# Shaping a minibinder for the peptidoglycan-synthase activator LpoB

Target, LpoB from Aeromonadales (possibly a single domain): MRKLTFIILAAIVSLAGCSTYRGSNGVTVSNGSTFAVMPFVNQSNTPLAAENVGTIICSELSAKNINYVAYESADEPKDLKSILDDSYTTRKANDWLKTVSHNYVISGSVDEWNYKAGLDGEPVVSVTIRIKDINGNVVYEKTGSRSGFGRESLNGAGQKVVENILSDINYSR

Starting minibinder, 73 residues: NPAADILEEAEEQFDDDDDEARIAKNALRALIRHLKRTDDPGYRKAIIKKSTLLIDFLRRLREEKERRRRHHN

Folding the sequences together gives this model.
Amino acid sequence: MRKLTFIILAAIVSLAGCSTYRGSNGVTVSNGSTFAVMPFVNQSNTPLAAENVGTIICSELSAKNINYVAYESADEPKDLKSILDDSYTTRKANDWLKTVSHNYVISGSVDEWNYKAGLDGEPVVSVTIRIKDINGNVVYEKTGSRSGFGRESLNGAGQKVVENILSDINYSR
Amino acid sequence: NPAADILEEAEEQFDDDDDEARIAKNALRALIRHLKRTDDPGYRKAIIKKSTLLIDFLRRLREEKERRRRHHN
């Protein structure tokens, strides 16, 4: 009976999903620092995954009371290449970055954002978050990955990854 | 899924008789597939926005082709 109970508990834990993090172990910034949030680069096969992750990042920054300004496109591209290619958005965001007061820049990529083949509803996400100071030095970089449980949404898995990474941001006294 | 139905109907109104039309329609179909599979309001809004840009592109492409046909005839 005790061995069967242990086997059942081990099986339940195995189904809970797995998160893995690799990179920096925290970053301390000056009190009152403001972050500029750049559009993320979509390196996944899911359309608009980077825009979706960007929304999650801003929600988590707000939840942690972290000061930020985020790029928001004022103009929409009209030609096919610009509509489909991140380079247009990145160019506009780089111009915008010159116009806003900030101490640090948050950028990164969405490396995986999909459900596993052959298993409905099992999310696989991977997000890389990078923080640069105003001189362009990388002061923090971490990749978080999650292979979630079958009823977990992509956004649920992504939120857990982003929340964990952004909890590494500490304000100095 | 009313938004996905509307976008599908709009996509079907355009021919795929050149490379740009075919690429735009393929991208639009992919967006519609993901729109059908998500309940997240932010992601749905982003999909609809990008889909609208592609539809507007397809409309402009069709108008340009019609203008060219009139000048050749």
């Amino acid at each position: 009976m005790r061995k069967l109970t242990f086997i059942i508990l081990a099986a339940i834990v195995s189904l809970a999903g797995c998160s893995t993090y690799r990179g920096s172990n925290g970053v301390t910034v000056s009190n009152g620092s403001t972050f500029a949030v750049m559009p993320f680069v979509n390196q996944s096969n899911t359309p608009l995954a980077a825009e979706n992750v960007g929304t999650i990042i801003c929600s988590e920054l707000s939840a942690k009371n972290i000061n930020y300004v985020a790029y928001e496109s004022a103009d929409e591209p009209k030609d096919l290449k610009s509509i489909l290619d991140d380079s247009y958005t990145t160019r506009k965001a780089n111009d915008w970055l010159k116009t806003v007061s900030h101490n640090y820049v948050i950028s990164g990529s969405v490396d995986e954002w999909n459900y596993k083949a052959g298993l409905d509803g099992e999310p696989v996400v991977s997000v890389t978050i990078r923080i640069k100071d105003i001189n362009g030095n990388v002061v923090y970089e971490k990749t978080g990955s999650r292979s979630g449980f079958g009823r977990e949404s992509l956004n649920g898995a992504g939120q857990k990854v982003v929340e964990n990474i952004l909890s590494d941001i500490n304000y100095s006294r | 899924n009313p938004a996905a139905d509307i976008l599908e109907e709009a996509e079907e109104q355009f021919d795929d008789d050149d490379d740009e039309a075919r690429i735009a329609k393929n991208a639009l179909r992919a967006l519609i597939r993901h729109l059908k599979r998500t309940d997240d309001p932010g992601y749905r809004k982003a999909i609809i926005k990008k889909s609208t840009l592609l539809i507007d592109f397809l409309r402009r492409l069709r108008e340009e082709k019609e203008r060219r046909r009139r000048h050749h005839n």

The site on the target includes a loop running through Asn45, Thr46, Pro47 and Leu48, with Glu51, Asn52 and Asn155 on nearby helices. A second target loop, from Glu76 to Asp79, leads into a helix bearing the hydrophobic residues Leu80, Ile83 and Leu84. The binder meets this surface mainly with its second and third helices.

All structures and binding effects here are computed predictions, not experimental findings. Each design is made from the best one so far, called the template, and compared with it. Mutations are always in the binder.

## The Pro47 loop and the edges of the site

Design 1 carries Tyr43Arg. In helix 3, Tyr43 hydrogen-bonds to the backbone of target Pro47 and rests against target Leu48 and Asn52. Does the mutation strengthen or weaken the complex?

Result: It greatly weakens the predicted complex, and the template stays. The binder can no longer be placed reliably. A flexible, charged arginine probably cannot reproduce the way tyrosine combines a flat packing surface with a well-positioned hydrogen bond.

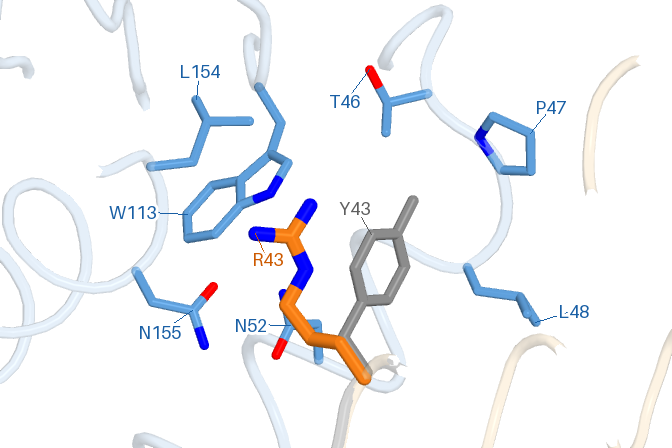
Tyr43Arg laid onto the template's pose near target Pro47, Leu48 and Asn52, with the old side chain gray, the new one orange and target residues blue. Only one of the repeated predictions is pictured each time, with dashes for its possible hydrogen bonds; the text follows the consensus of the predictions, so the two can differ.

Design 2 carries His34Arg. The histidine, in helix 2, lies against target Thr46 and Pro47. Is it true that this mutation would impair recognition of the target?

Result: True, recognition is predicted to suffer, so His34 is kept. No dependable binding arrangement emerges. A compact ring may fit against this loop better than a long, charged chain.

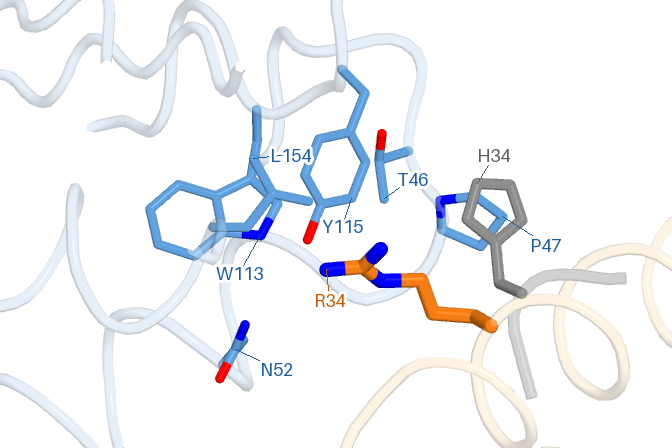
His34Arg with target Thr46, Pro47, Trp113 and Tyr115.

Design 3 carries Lys49Gln. This helix 3 lysine only grazes target Glu76. How would you summarise the consequence for binding?

Result: Predicted binding is reduced, and the mutation is dropped. Gln49 has no lasting contact with the target, although binder Arg37 now meets target Tyr115. Lysine may offer an attraction to the acidic target Glu76 that needs little direct contact and that neutral glutamine lacks.

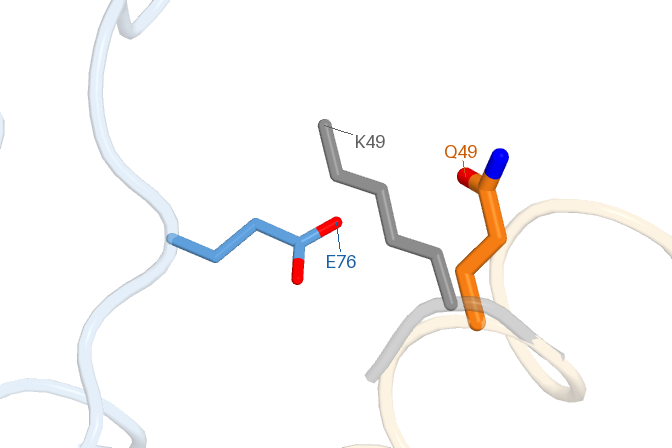
Lys49Gln with target Glu76.

Design 4 carries Ala30Glu. The alanine sits in helix 2, just brushing target Pro47. Would you classify binding as increased, decreased or unchanged?

Result: Increased, in the prediction, and this design becomes the template. Glu30 makes only light contact with target Asn45 and Pro47. A polar side chain may suit this rim, but such faint contacts do not explain the gain.

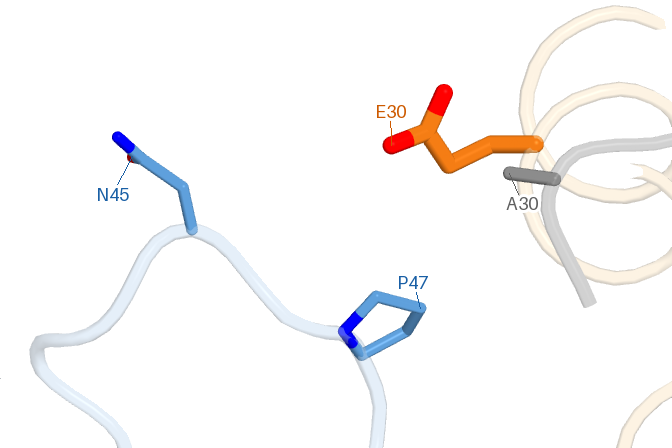
Ala30Glu with target Asn45 and Pro47.

## Helix 3 across target Leu48 and Ile83

Design 5 carries Lys50Thr/Leu53Glu. Lys50 lies along target Leu48 and hydrogen-bonds to the backbone of target Ile83, while Leu53 contacts target Glu76 and Ile83. Is the binder improved by this pair?

Result: It appears not; predicted binding worsens, and the template stands. Thr50 still meets target Leu48 without the hydrogen bond, and Glu53 keeps only target Ile83. The binder shifts: its Ala27 reaches target Pro47, and its Glu30 and Arg33 hydrogen-bond to target Asn114. Meanwhile, binder His34 leaves target Pro47, and binder Asp40 and Tyr43 lose their hydrogen bonds. Threonine's short reach and repulsion between glutamates could both contribute.

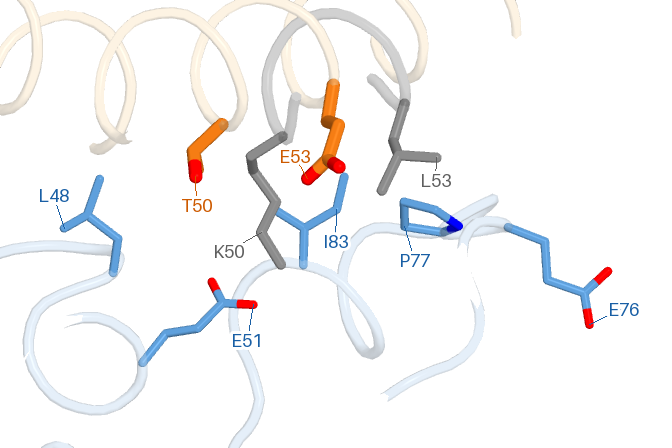
Lys50Thr/Leu53Glu with target Leu48, Glu76 and Ile83.

Design 6 carries Ile47Gln. The isoleucine presses against target Leu48. Could the mutation boost the binder's affinity?

Result: No, it is predicted to reduce binding sharply, and Ile47 stays. The variant has no convincing placement on the target. A polar amide is probably a poor partner for leucine, whose side chain offers no hydrogen bonds to replace those made with water.

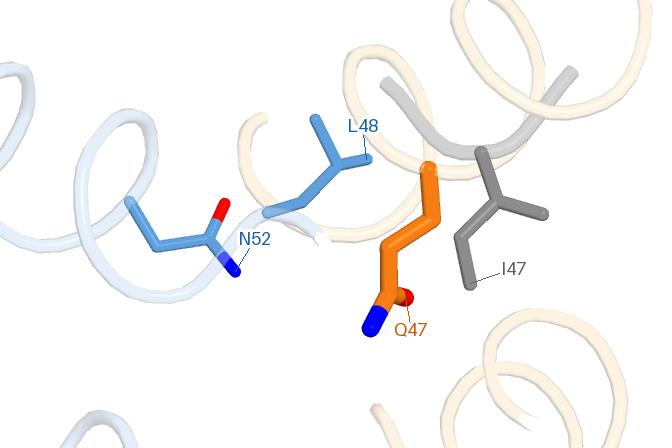
Ile47Gln with target Leu48 and Asn52.

Design 7 carries Leu53Gln/Leu54Asp. Both leucines touch target Ile83, and Leu53 also reaches target Glu76. Does this pair strengthen or weaken the complex?

Result: It severely weakens the modelled complex and is discarded. The binder's position becomes uncertain. Putting a polar and a charged group against target Ile83 probably disrupts hydrophobic packing, though the two effects cannot be separated.

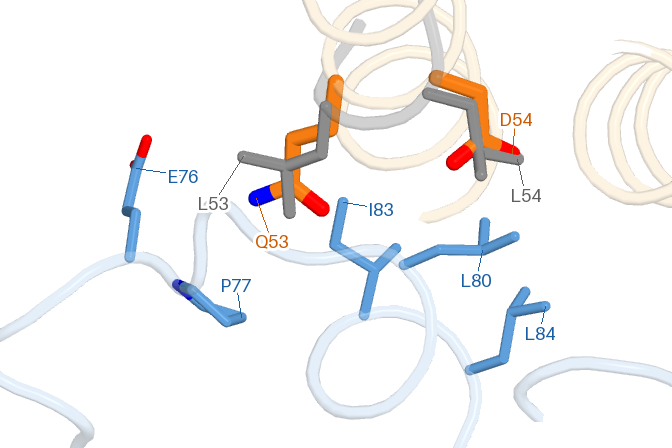
Leu53Gln/Leu54Asp laid onto the template's pose, with target Glu76, Leu80, Ile83 and Leu84.

## Contacts along the two target loops

Design 8 carries Glu30Asp/Tyr43His. Glu30 skims target Asn45 and Pro47, while Tyr43 hydrogen-bonds to the backbone of that proline and leans on target Leu48. Is it true that the pair would impair recognition?

Result: True, predicted recognition is impaired, and neither mutation is kept. Asp30 brushes only target Pro47. His43 preserves the hydrogen bond and touches target Leu48 and Asn52, and binder Asp40 gains packing against target Asn155. With so much retained, the contacts give no clear explanation, and either shorter side chain could be responsible.

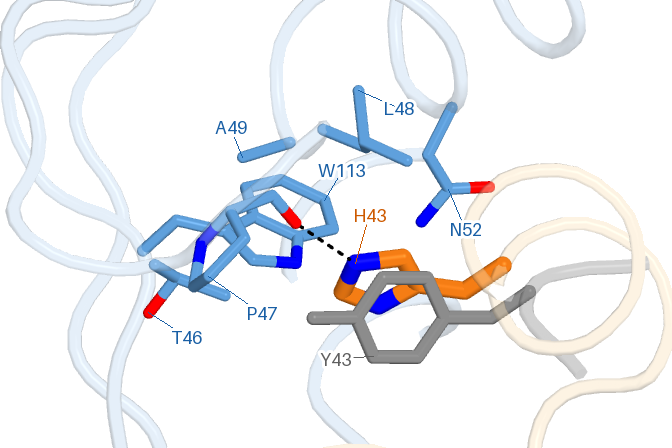
Tyr43His with target Pro47, Leu48 and Asn52.

Design 9 carries Ile47Met/Leu53Phe. Ile47 sits against target Leu48, and Leu53 against target Glu76 and Ile83. What, in brief, is the consequence for binding?

Result: Computed binding is greatly reduced, leaving the template in place. Met47 still meets target Leu48, and Phe53 keeps both of leucine's partners while adding target Pro77. The contacts do not account for the loss, a reminder that touching more residues need not mean fitting better.

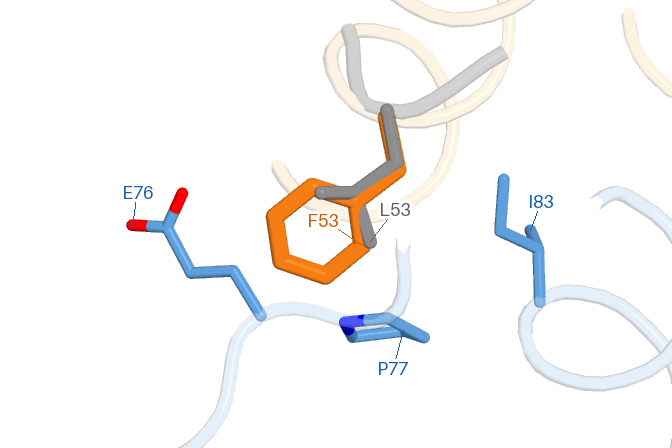
Leu53Phe with target Glu76, Pro77 and Ile83.

Design 10 carries Leu53Glu alone, replacing the leucine that spans target Glu76 and Ile83. Is binding increased, decreased or unchanged?

Result: Predicted binding is strongly decreased, so Leu53 remains. The binder adopts a different pose, with Glu53 just grazing target Pro47. A negative charge probably suits neither the acidic nor the hydrophobic neighbour of the old position. The loss exceeds that of Lys50Thr/Leu53Glu, so the cost of a mutation can depend on what accompanies it.

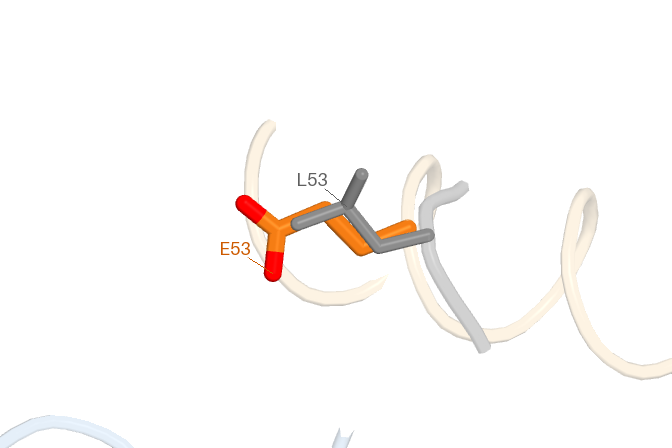
Leu53Glu with the old binder laid onto the new pose and no target residue close enough to draw.

Design 11 carries Leu31Lys. This helix 2 leucine rests on target Pro47. Is the binder improved by the mutation?

Result: It appears not; predicted binding becomes far worse, and Leu31 is retained. No trustworthy pose is found. Proline's ring is a nonpolar surface, which branched leucine probably covers better than a chain ending in a charge.

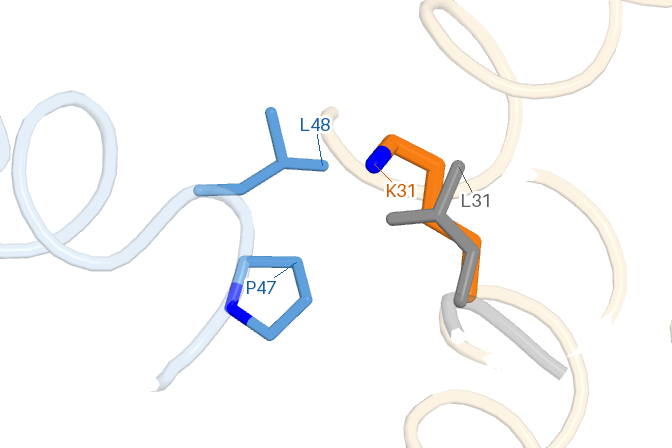
Leu31Lys with target Pro47 and Leu48.

Design 12 carries His34Gly/Lys50Met. His34 contacts target Pro47, while Lys50 touches target Leu48 and hydrogen-bonds to the backbone of target Ile83. Could this pair boost affinity?

Result: No, binding is expected to fall steeply, and the template is unchanged. The binder finds no well-defined position. Glycine removes the ring and tends to destabilise helices, while methionine cannot donate lysine's hydrogen bond. Either or both may matter.

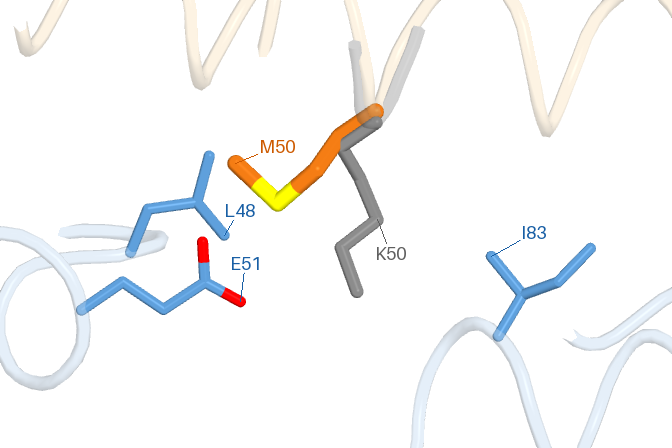
Lys50Met laid onto the template's pose, with target Leu48, Glu51 and Ile83.

## The stretch from target Thr46 to Asn52

Design 13 carries Ala46Leu/Ile47Leu in helix 3. Ala46 lightly touches target Leu48 and Glu51, and Ile47 sits against target Leu48. Does the pair strengthen or weaken the complex?

Result: It strengthens the predicted complex, and both mutations join Ala30Glu in the template. Binder Leu46 packs against target Glu51 and Asn52, while binder Leu47 maintains the contact with target Leu48. The larger residue at 46 may fill space that alanine leaves open, but neither mutation is tested alone.

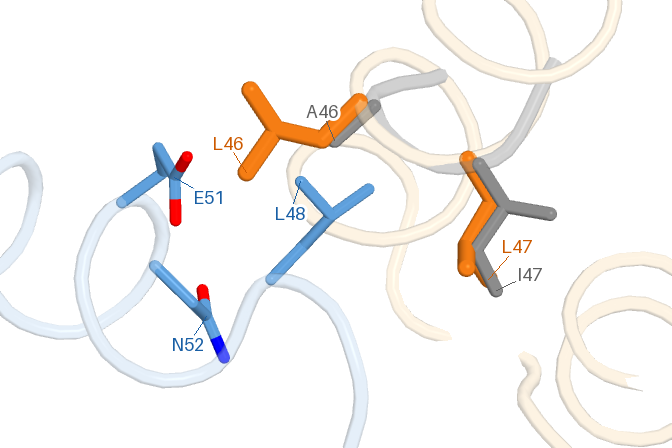
Ala46Leu/Ile47Leu with target Leu48, Glu51 and Asn52.

Design 14 carries His34Leu/His72Lys. In this template His34 contacts target Thr46 and Pro47, while His72, at the end of helix 3, has no regular target partner. Is it true that the pair would impair recognition?

Result: True, modelled recognition is impaired, so both histidines stay. Leu34 touches the same two residues, and Lys72 likewise has no steady partner. The contacts leave the loss unexplained. Histidine's flat, polar ring may suit the loop better, although an effect from position 72 cannot be excluded.

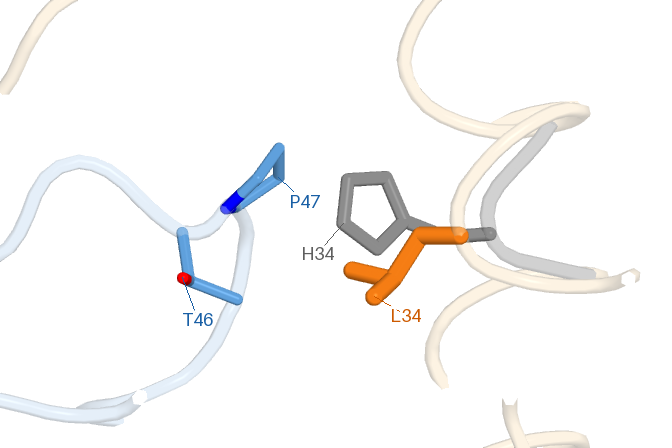
His34Leu with target Thr46 and Pro47.

## The C-terminal half of helix 3

Design 15 carries Ile55Val. Ile55 makes no consistent contact with the target. How would you sum up the effect on binding?

Result: Predicted binding is essentially unaltered, and the template keeps Ile55. Valine also stays clear of the target. Trimming one carbon outside the interface probably disturbs little.

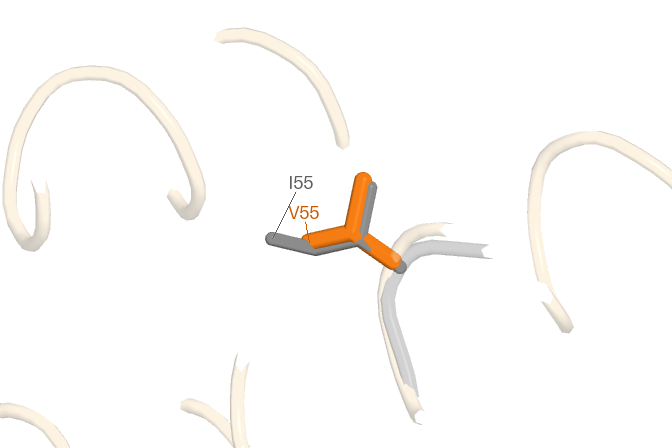
Ile55Val, with no target residue near enough to show.

Design 16 carries Leu53Phe alone. Leu53 now nestles against target Glu76, Pro77 and Ile83. Should binding be classed as increased, decreased or unchanged?

Result: Greatly decreased, by prediction, and the mutation is rejected. The variant cannot be positioned with confidence. Together with the polar substitutions here, this suggests that position 53 needs leucine's shape as well as its hydrophobicity, and that a rigid ring fits poorly.

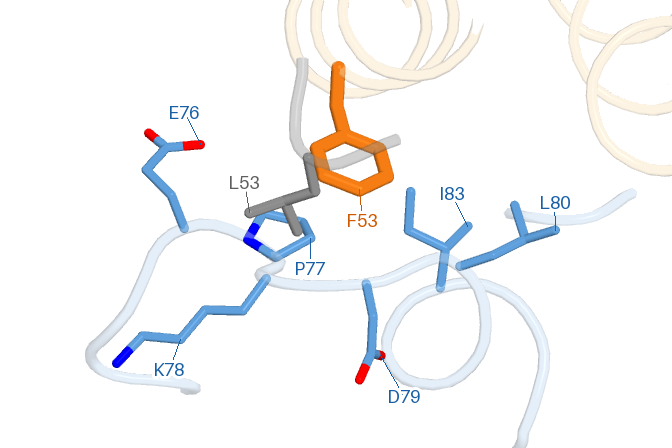
Leu53Phe with target Glu76, Pro77, Leu80 and Ile83.

Design 17 carries Leu61Asp. Leu61 has no stable target contact, though its binder neighbour Arg60 hydrogen-bonds to the backbone of target Lys78. Is the binder improved by this mutation?

Result: It appears so; predicted binding improves, and this design becomes the template. Asp61 makes no steady contact either, but binder Ala24 now settles against target Leu80. The mutation may subtly alter how the helices sit, though no direct contact at position 61 explains the gain.

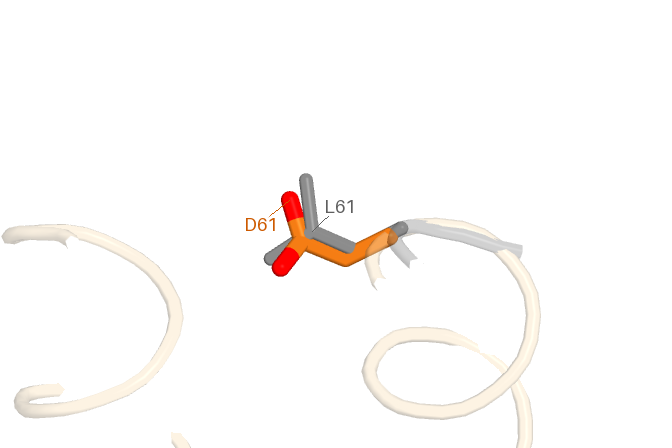
Leu61Asp, with no target residue within drawing range.

## The whole interface

The best design is design 17, which carries Ala30Glu/Ala46Leu/Ile47Leu/Leu61Asp. It is predicted to bind far better than the starting minibinder, and its interface is modelled with confidence.

Final sequence: NPAADILEEAEEQFDDDDDEARIAKNALRELIRHLKRTDDPGYRKLLIKKSTLLIDFLRRDREEKERRRRHHN

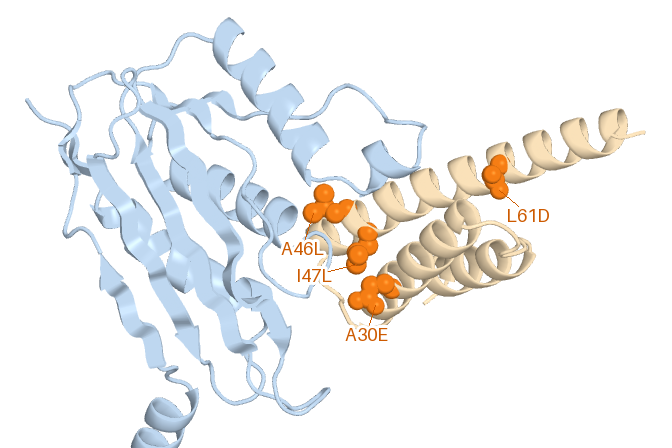
The final complex, with the target pale blue, the binder pale orange and side chains that differ from the start as orange spheres.

The predictions favor a binder that covers two hydrophobic patches. At target Pro47 and Leu48, they favor leucine at binder position 31, histidine at 34, a hydrogen-bonding tyrosine at 43, and paired leucines at 46 and 47, which extend the packing to target Glu51 and Asn52. At target Leu80 and Ile83, they favor binder Leu53 and Leu54, with the long Lys50 bridging both patches, although positions 50 and 54 are changed only in combinations.

Binder Glu20, Ile23, Ala24 and Phe57 surround target Leu80, while binder Asp40 and Arg60 hydrogen-bond to target Asn155 and the backbone of target Lys78. These positions are untested. Outside the main contacts, the predictions favor glutamate at binder position 30, lysine at 49 and aspartate at 61.

They disfavor charged or polar replacements for the binder's aliphatic contacts, arginine in place of the rings at 34 and 43, and phenylalanine at 53. Closely fitting nonpolar side chains, supported by hydrogen bonds to the target's backbone, appear to suit this site best.